# Reading a minibinder interface on a GNAT acetyltransferase

The target is a GNAT family acetyltransferase from Sphingobacterium, and the sequence shown may be one domain of it. Enzymes of this family typically transfer an acetyl group from acetyl-CoA to a substrate.

Target sequence: MNTLNITYAEISEAELISEIGKKSYWETYPSILTAEQIDFMLNKNYTMEAIKTLMGSGQDFYVLYEDSVAMGFVAVQVKEQTILRIEKLYLLSAAKGKGYGKRLLDFAAQLGKSRDLLKLELNVNRSNPAYHFYLKQGFLVTETVDIPYYDYVLDDYVMQKALQH

The starting design was a 71-residue minibinder that met the target with its second and third helices and its C-terminal tail.

Starting binder sequence: MSELHRIYLAMTNAEKKALRRRANPKIQAVARKIAETTDEAEKARLEREYEALIDEMLEYLGGEEYYQVHP

A model of the two together, with the target as the first chain:
Amino acid sequence: MNTLNITYAEISEAELISEIGKKSYWETYPSILTAEQIDFMLNKNYTMEAIKTLMGSGQDFYVLYEDSVAMGFVAVQVKEQTILRIEKLYLLSAAKGKGYGKRLLDFAAQLGKSRDLLKLELNVNRSNPAYHFYLKQGFLVTETVDIPYYDYVLDDYVMQKALQH
Amino acid sequence: MSELHRIYLAMTNAEKKALRRRANPKIQAVARKIAETTDEAEKARLEREYEALIDEMLEYLGGEEYYQVHP
């Protein structure tokens, strides 16, 4: 039986998170984005230095370990005093099919509840099949957006899930 | 492997996009009806329809394994 732990990541773990993010990004986005855009996004947002900067600016990272092997992570940040925003959620391909994404979302939901926050929120690219997974987990589309981002447009759904009943 | 997932894997990227373009508005329309409905029996019927549409798409996709959030 595998032992799962989700633990707060210290700044010394920024390289691990960067490596997981880059690998998972390349497994996901070639069917959605050009290789040029993928390279740009990774060099902008997923270097060790970028991750450390986010940690210092209030983004909290949590790593999922299966028997001490890092399998994925979730990154969260409080928005507008009421929302726990999921900024990143990534799994390595070896971790897929084991319910670990649900485990990370449930962990984020519990964090939001313990902080008396009202909602989870995330953005997902409209062409990303993860949209259907988030629907199954109880998220709803609250906005459809086109976000100018350097030379690109991020064509996303904004999705939210209520934390209070 | 489900038959729907086998069909999905054989699709081109354009065909996968077309599938989502057809499915996503249907799902969202049912979600709007659920939010607008006050009758409990009709709401329950709509919720079953909503879940069925989502489950069909997840079967195409091979389950619950696609987890990624925009940075």

The third helix lay against the target helix that runs from P129 to Q137. There the binder's E51 and D55 formed salt bridges with the target's K136, while I54, M57, L58 and L61 packed on L135, H132, K136 and P129. On the second helix, R20, N24 and Q28 made hydrogen bonds to S127, H132, Y157 and Y131, and I27 packed on L135. The tail ran beside the target's strands: Y67 packed on L89, and the backbone of V69 bonded to Y90.

Structures and outcomes alike, whether gains, losses or no change, are computed estimates, not measurements. Each trial was compared with the reference, meaning the best design so far.

## 1. E51K, L58E and Y66R

Under E51K, L58E and Y66R together, the predicted affinity of the binder moved downward, and the starting design stayed the reference. In it, E51 paired with the target's K136, L58 packed on H132 and K136, and Y66 only grazed A130 and F133. The model gave the variant no trustworthy pose, so its new contacts are unknown. E51K would set one positive charge against another at K136, which may have contributed, but the three substitutions cannot be separated.

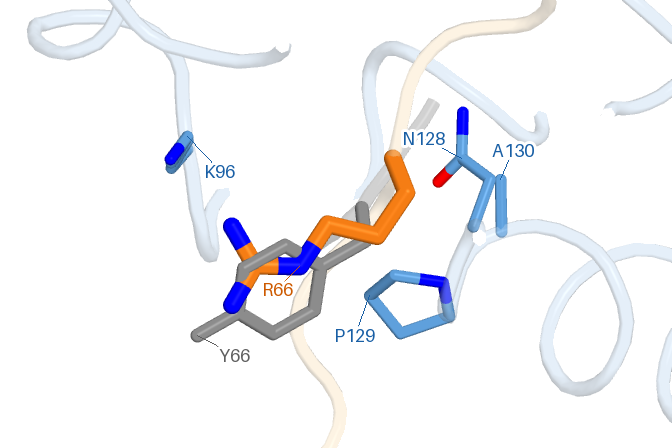
Close-up of Y66R near the target's K96, N128, P129 and A130, with the old side chain in gray, the new one in orange and target residues in blue. Each close-up shows one of several predicted models, with close polar atoms joined by dashes; the text goes by what most predictions agree on, which may be fewer bonds.

## 2. Q68I

The complex formed by the target and the binder bearing Q68I was likely tighter than with the reference, so Q68I was carried forward. Q68, in the tail, had made only glancing contact with target residues including Y29, L89, Y90 and V124. With I68, the binder's backbone hydrogen-bonded to the backbone of L89. That firmer attachment probably helped, and an apolar side chain is at least compatible with neighbors such as L89 and V124.

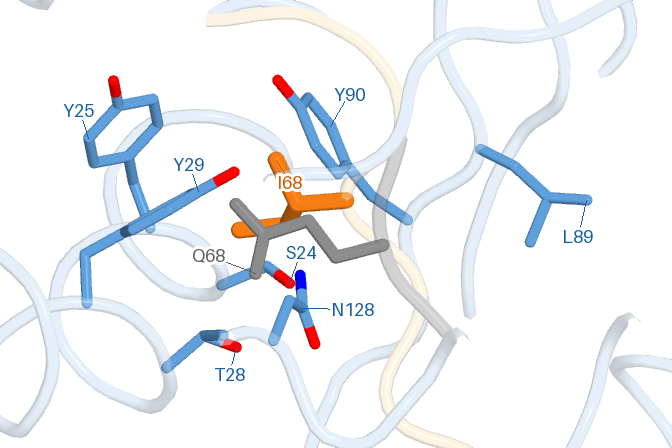
Close-up of Q68I beside the target's Y29, L89, Y90 and N128.

## 3. Y66R

In the event of Y66R alone, affinity for the target was predicted to decrease by a large margin, and the reference stood. Y66 now packed on the target's P129 and A130, having only brushed this area in the starting design. The variant's pose could not be trusted, so the fate of those contacts is unknown. The substitution swapped an aromatic ring for a long, charged chain, but nothing here shows which property mattered.

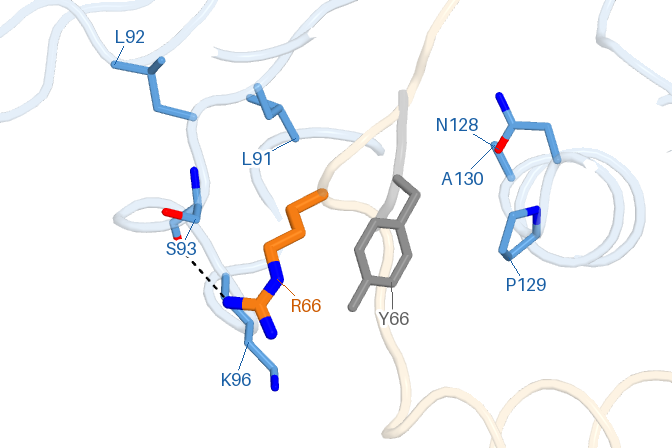
Close-up of Y66R near the target's K96, N128, P129 and A130.

## 4. Q28R

For the variant Q28R, the verdict was destabilizing for binding, by prediction, and the reference was kept. Q28, on the second helix, had hydrogen-bonded to the target's Y131. R28 lost that bond and packed on V141 and Y157 instead. Elsewhere N13 gained contact with S31 and R20 with S127, while P71 let go of L154. A likely reason for the loss is that a charged side chain gave up a polar partner to sit partly against an apolar valine.

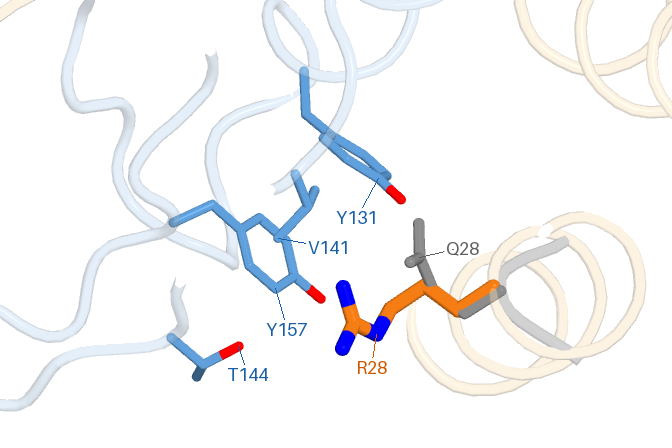
Close-up of Q28R near the target's Y131, V141 and Y157.

## 5. L58P and Y66W

What L58P and Y66W did together, basically, was reduce predicted binding sharply, so neither was kept. L58 had packed on the target's H132, F133 and K136, and Y66 on P129 and A130. No reliable pose emerged for the pair. Proline tends to disrupt a helix, and position 58 lies within one, so L58P is a plausible culprit. Even so, the effect of Y66W was never isolated.

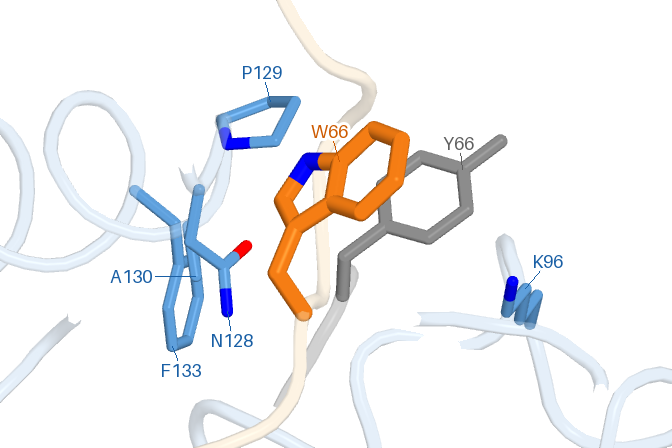
Close-up of Y66W near the target's N128, P129, A130 and F133.

## 6. R20F, I68D and H70G

Under R20F, I68D and H70G, the predicted affinity of the binder moved far upward, and all three entered the reference. F20 gave up R20's hydrogen bond to the backbone of S127 but packed on S127, P129 and H132. D68 lost the backbone pairing with L89, yet its side chain formed a salt bridge with K96 and hydrogen bonds to T28 and the backbone of L91. The backbone of G70 bonded to Y29 and Y90, replacing H70's backbone bond to Y46. On the second helix, K17 also reached I32.

The acid's charge match with K96 is an attractive explanation, but the gain belongs to the set, not to any one member.

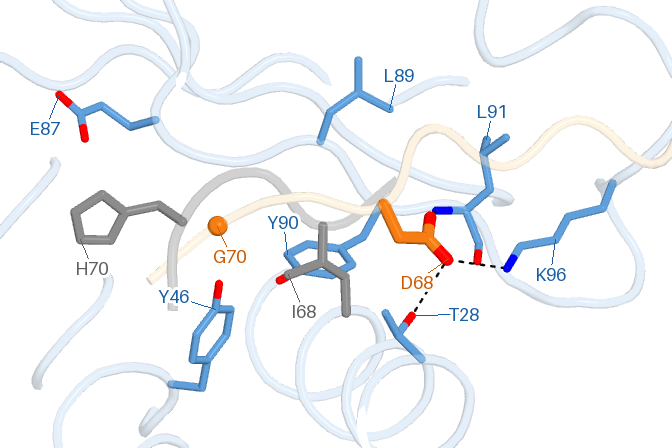
Close-up of I68D and H70G near the target's T28, Y46, Y90, L91 and K96.

## 7. F20Y, D55L and Y66R

The complex formed by the target and the binder bearing F20Y, D55L and Y66R was likely much looser than with the reference, which remained in place. F20 had packed on the target's S127, P129 and H132, D55 had bridged to K136, and Y66 had packed on P129, A130 and F133. The variant had no dependable pose. D55L removes a negative charge facing K136, which may have hurt, though the other two substitutions could equally have played a part.

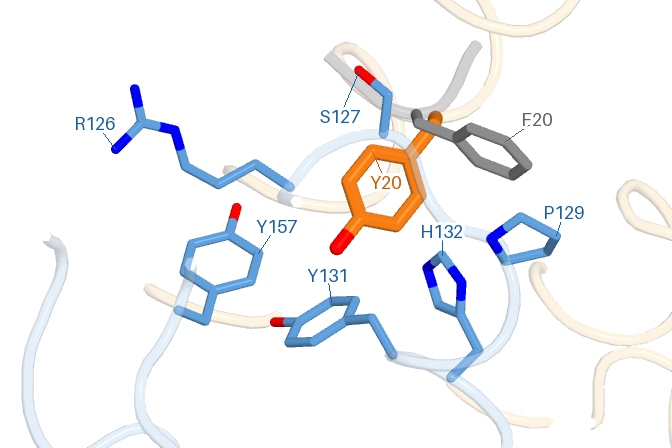
Close-up of F20Y, with the variant laid onto the earlier design's pose, near the target's S127, P129 and H132.

## 8. Y50R

In the event of Y50R, affinity for the target was predicted to decrease greatly, and the reference was unchanged. Y50, on the third helix, only skimmed the target's L135, F139 and L140, and R50 did the same. Farther away, Q28 lost its hydrogen bond to Y131 and G70 its backbone bond to Y90, while D68 gained a bond to S24. Placing a positive charge beside three apolar side chains is a reasonable suspect, but the contacts alone do not explain so large a drop.

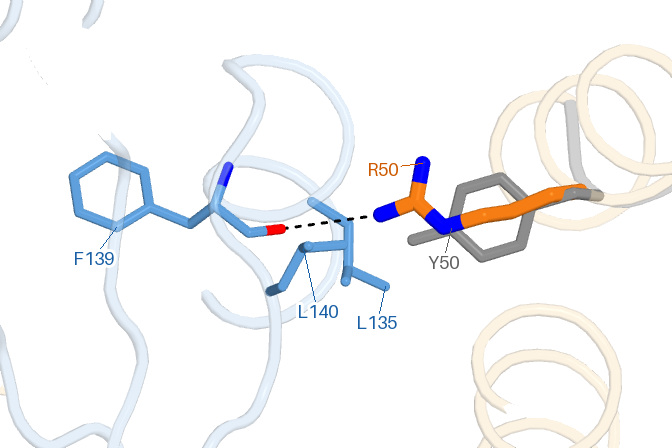
Close-up of Y50R near the target's L135, F139 and L140.

## 9. L61Y and E65P

For the variant L61Y with E65P, the verdict was neutral for binding, by prediction, and the reference was retained. L61 had packed on the target's P129 and F133; Y61 packed on P129 and H132 and added a hydrogen bond to H132. E65 had used its side chain to bond to the backbone of G99, a link that P65 lost, keeping only light contact nearby. Y66 also came away from P129 and A130. The new polar contact may have offset these losses, but the pair was not split.

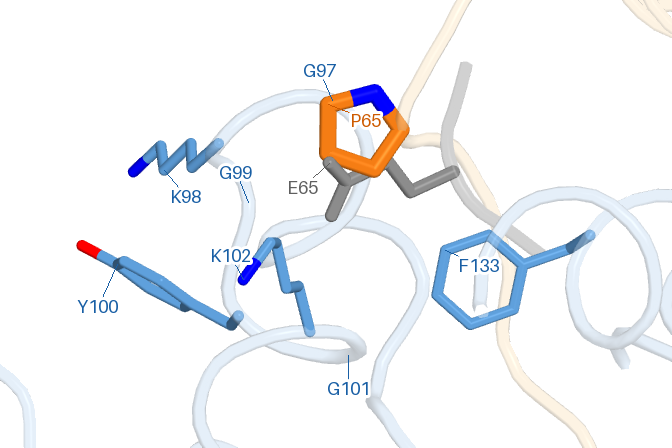
Close-up of E65P near the target's G97, G99 and F133.

## 10. N24D, Y50R and D68I

What N24D, Y50R and D68I did, basically, was reduce predicted binding by a wide margin, and none was adopted. D24 kept hydrogen bonds to the target's H132 and Y157 but lost the one to the backbone of R126. R50 still barely met L135, F139 and L140. I68 packed on T28, Y29 and Y90 but forfeited the salt bridge with K96 and D68's hydrogen bonds. Y50R had already been costly alone, so it probably accounts for part of the drop; the shares of the other two remain open.

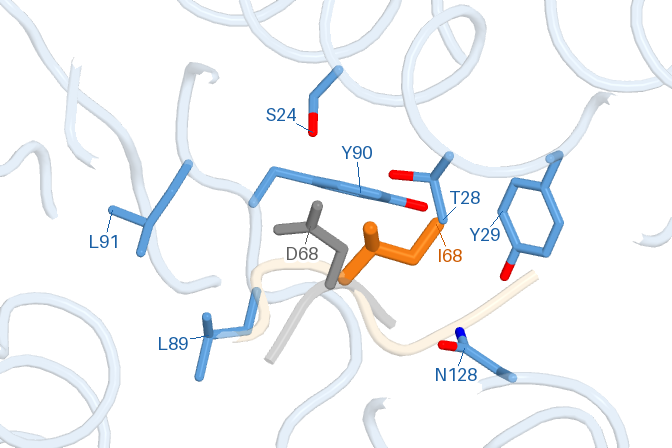
Close-up of D68I near the target's T28, Y29, Y90 and L91.

## 11. E51D and Y67F

Under E51D and Y67F, the predicted affinity of the binder moved far downward, and the reference held. E51 had bridged to the target's K136, whereas D51, with the same charge on a shorter side chain, made no lasting contact. Y67 had packed among L89, G101, L105, F133 and Y134 and hydrogen-bonded to Q137. F67 kept only its backbone bond to Y134. Phenylalanine lacks tyrosine's hydroxyl, which fits the loss of the Q137 bond, but the two substitutions were tested only together.

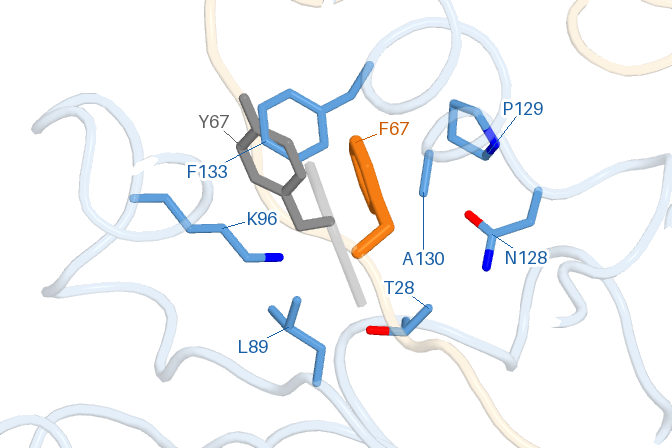
Close-up of Y67F near the target's L89, K96, P129 and F133.

## 12. Y66R

The complex formed by the target and the binder bearing Y66R was likely tighter than with the reference, and R66 was carried forward. It packed on the target's P129, A130 and F133, just as Y66 had, while nearby E65 lost its hydrogen bond to the backbone of G99. The same substitution had fared far worse in trial 3, before positions 20, 68 and 70 changed, so its effect seems to depend on its surroundings. The contacts do not show where the gain came from.

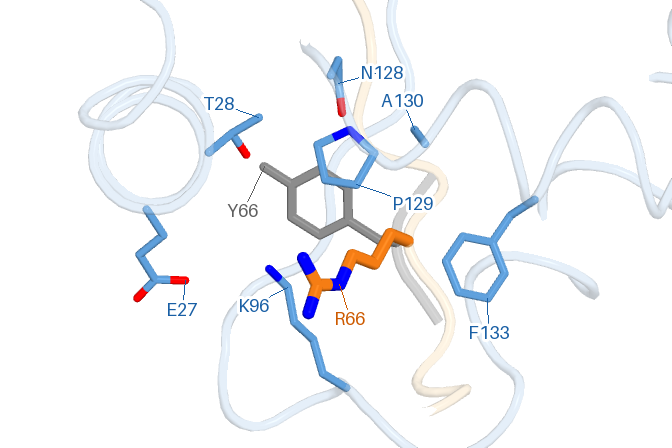
Close-up of Y66R near the target's N128, P129, A130 and F133.

## 13. A23S, N24D and V69I

In the event of A23S, N24D and V69I, affinity for the target was predicted to decrease strongly, and the reference stayed. A23 had no steady contact with the target. N24 hydrogen-bonded to H132, Y157 and the backbone of R126, while V69 held L89 and Y90 through its backbone and packed on V124 and Y134. Without a credible pose for the variant, the cause cannot be assigned to any of the three.

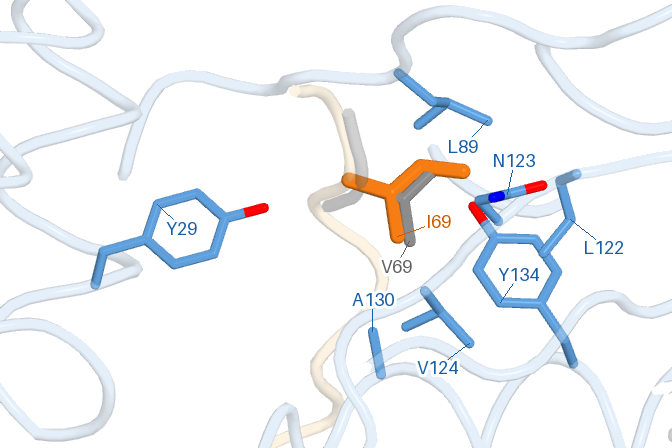
Close-up of V69I near the target's L89, L122, V124 and Y134.

## 14. A31Q and V69I

For the variant A31Q with V69I, the verdict was stabilizing for binding, by prediction, and both joined the reference. A31 had barely touched the target's L140. Q31 packed on it and used its side chain to hydrogen-bond to the backbone of V141. I69 kept V69's backbone bonds to L89 and Y90 and its packing on V124 and Y134, adding L122. The longer, polar glutamine probably helped by gaining a partner, though this trial did not separate it from V69I.

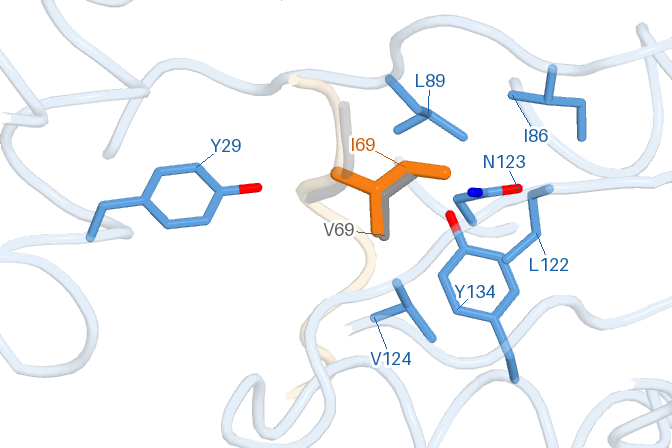
Close-up of V69I near the target's L89, L122, V124 and Y134.

## 15. I54Y and Y67F

What I54Y and Y67F did, basically, was reduce predicted binding heavily, so the reference was unaltered. I54 had packed on the target's L135 and K136. Y67 had packed on G101, K102, L105, F133 and Y134, with a hydrogen bond to Q137. The variant settled into no convincing pose. Losing the tyrosine hydroxyl may again have mattered, but the bulkier Y54 is an equally possible cause.

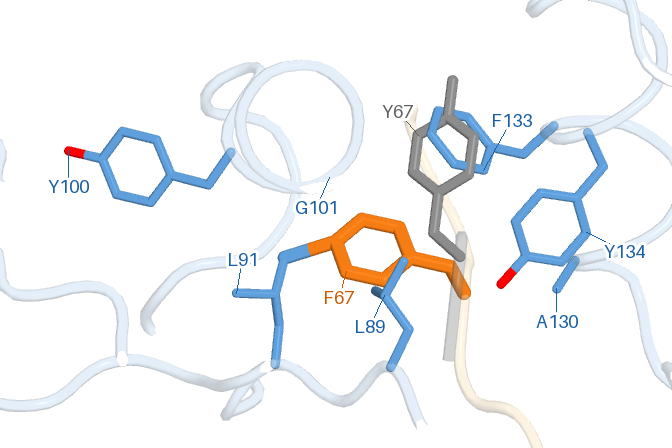
Close-up of Y67F near the target's G101, F133 and Y134.

## 16. L61Q

Under L61Q, the predicted affinity of the binder did not move appreciably, and L61 was retained. The leucine had packed on the target's P129, H132 and F133. Q61 still packed on P129 and exchanged its apolar contact with H132 for a hydrogen bond, while Y67 lost its packing on F133. A polar contact gained for apolar ones lost may explain the balance.

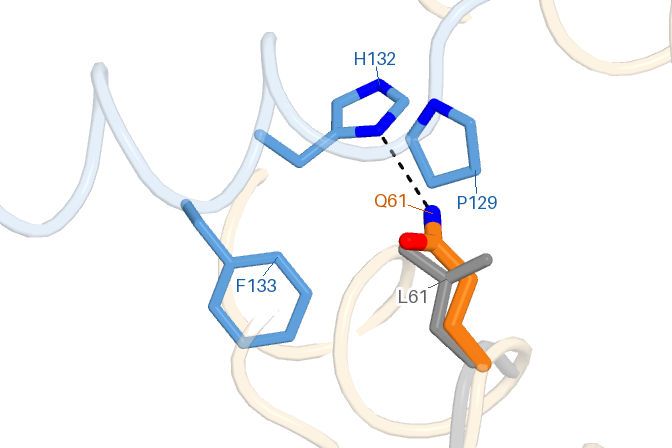
Close-up of L61Q near the target's P129, H132 and F133.

## 17. I69V

The complex formed by the target and the binder bearing I69V was likely no different from the reference, in which I69 remained. V69 kept the backbone pairing with the target's L89 and the packing on V124 and Y134, but lost the backbone bond to Y90 and contact with L122. Both side chains are apolar and branched, which suits these neighbors. Since undoing V69I cost nothing noticeable, A31Q probably supplied most of the gain in trial 14.

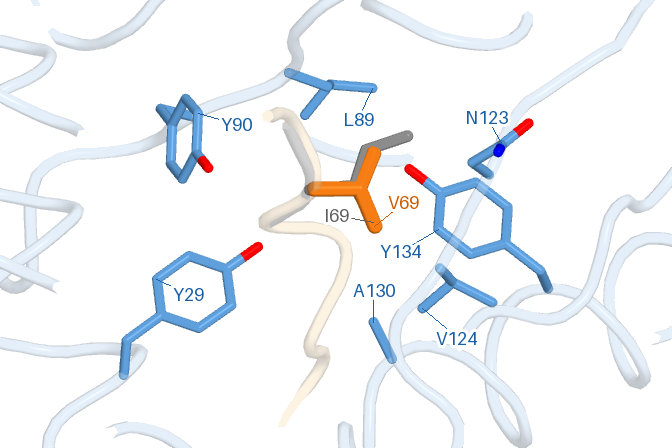
Close-up of I69V near the target's L89, Y90, V124 and Y134.

## 18. L61F

In the event of L61F, affinity for the target was predicted to stay put, and the reference kept its leucine. F61 packed on the target's P129, H132 and F133, exactly as L61 had, and only K17's contact with S127 disappeared. The larger aromatic ring seems to have found no additional partner.

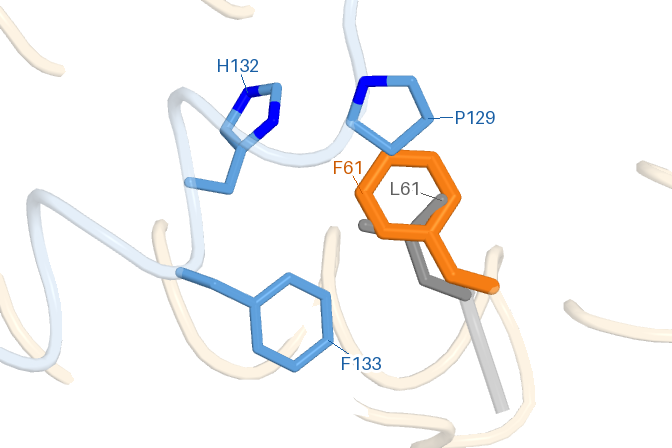
Close-up of L61F near the target's P129, H132 and F133.

## The final design

The best design overall was the one from trial 14. It differs from the start by R20F, A31Q, Y66R, Q68D, V69I and H70G, and its predicted binding was far better.

Final binder sequence: MSELHRIYLAMTNAEKKALFRRANPKIQAVQRKIAETTDEAEKARLEREYEALIDEMLEYLGGEERYDIGP

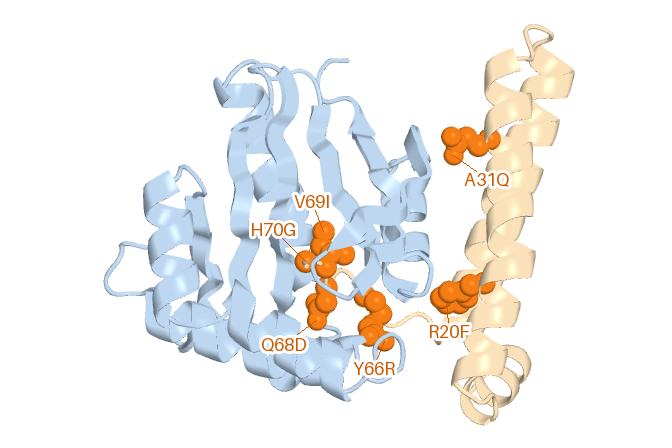
The whole final complex, with the target in pale blue, the binder in pale orange and the side chains that differ from the start as orange spheres.

## What this target wants from a binder

The predictions favor acids facing the target's lysines. E51 and D55 pair with K136, and every trial that altered either one lost ground, though always alongside other substitutions. D68 meets K96 and T28; it arrived within a strongly favorable set, and isoleucine in its place appeared in a poor one.

Along the target helix from P129 to Q137, the predictions favor apolar side chains at I54 and L58, with F20 packing at its near end. Position 61 is forgiving: phenylalanine and glutamine each matched leucine. Y67 seems best left as tyrosine, since phenylalanine appeared only in losing pairs. Q28 is favored for its bond to Y131, and Q31 probably for its reach to V141. At position 69, valine and isoleucine serve equally well beside V124 and Y134.

The clearest thing to avoid is arginine at position 50, near L135, F139 and L140. Proline at 58 and a positive charge at 51 also look unwise, though neither was tested alone. Arginine at 66 carries a broader caution: it was predicted to hurt in one background and help in another, so a substitution is best judged again once its surroundings have changed.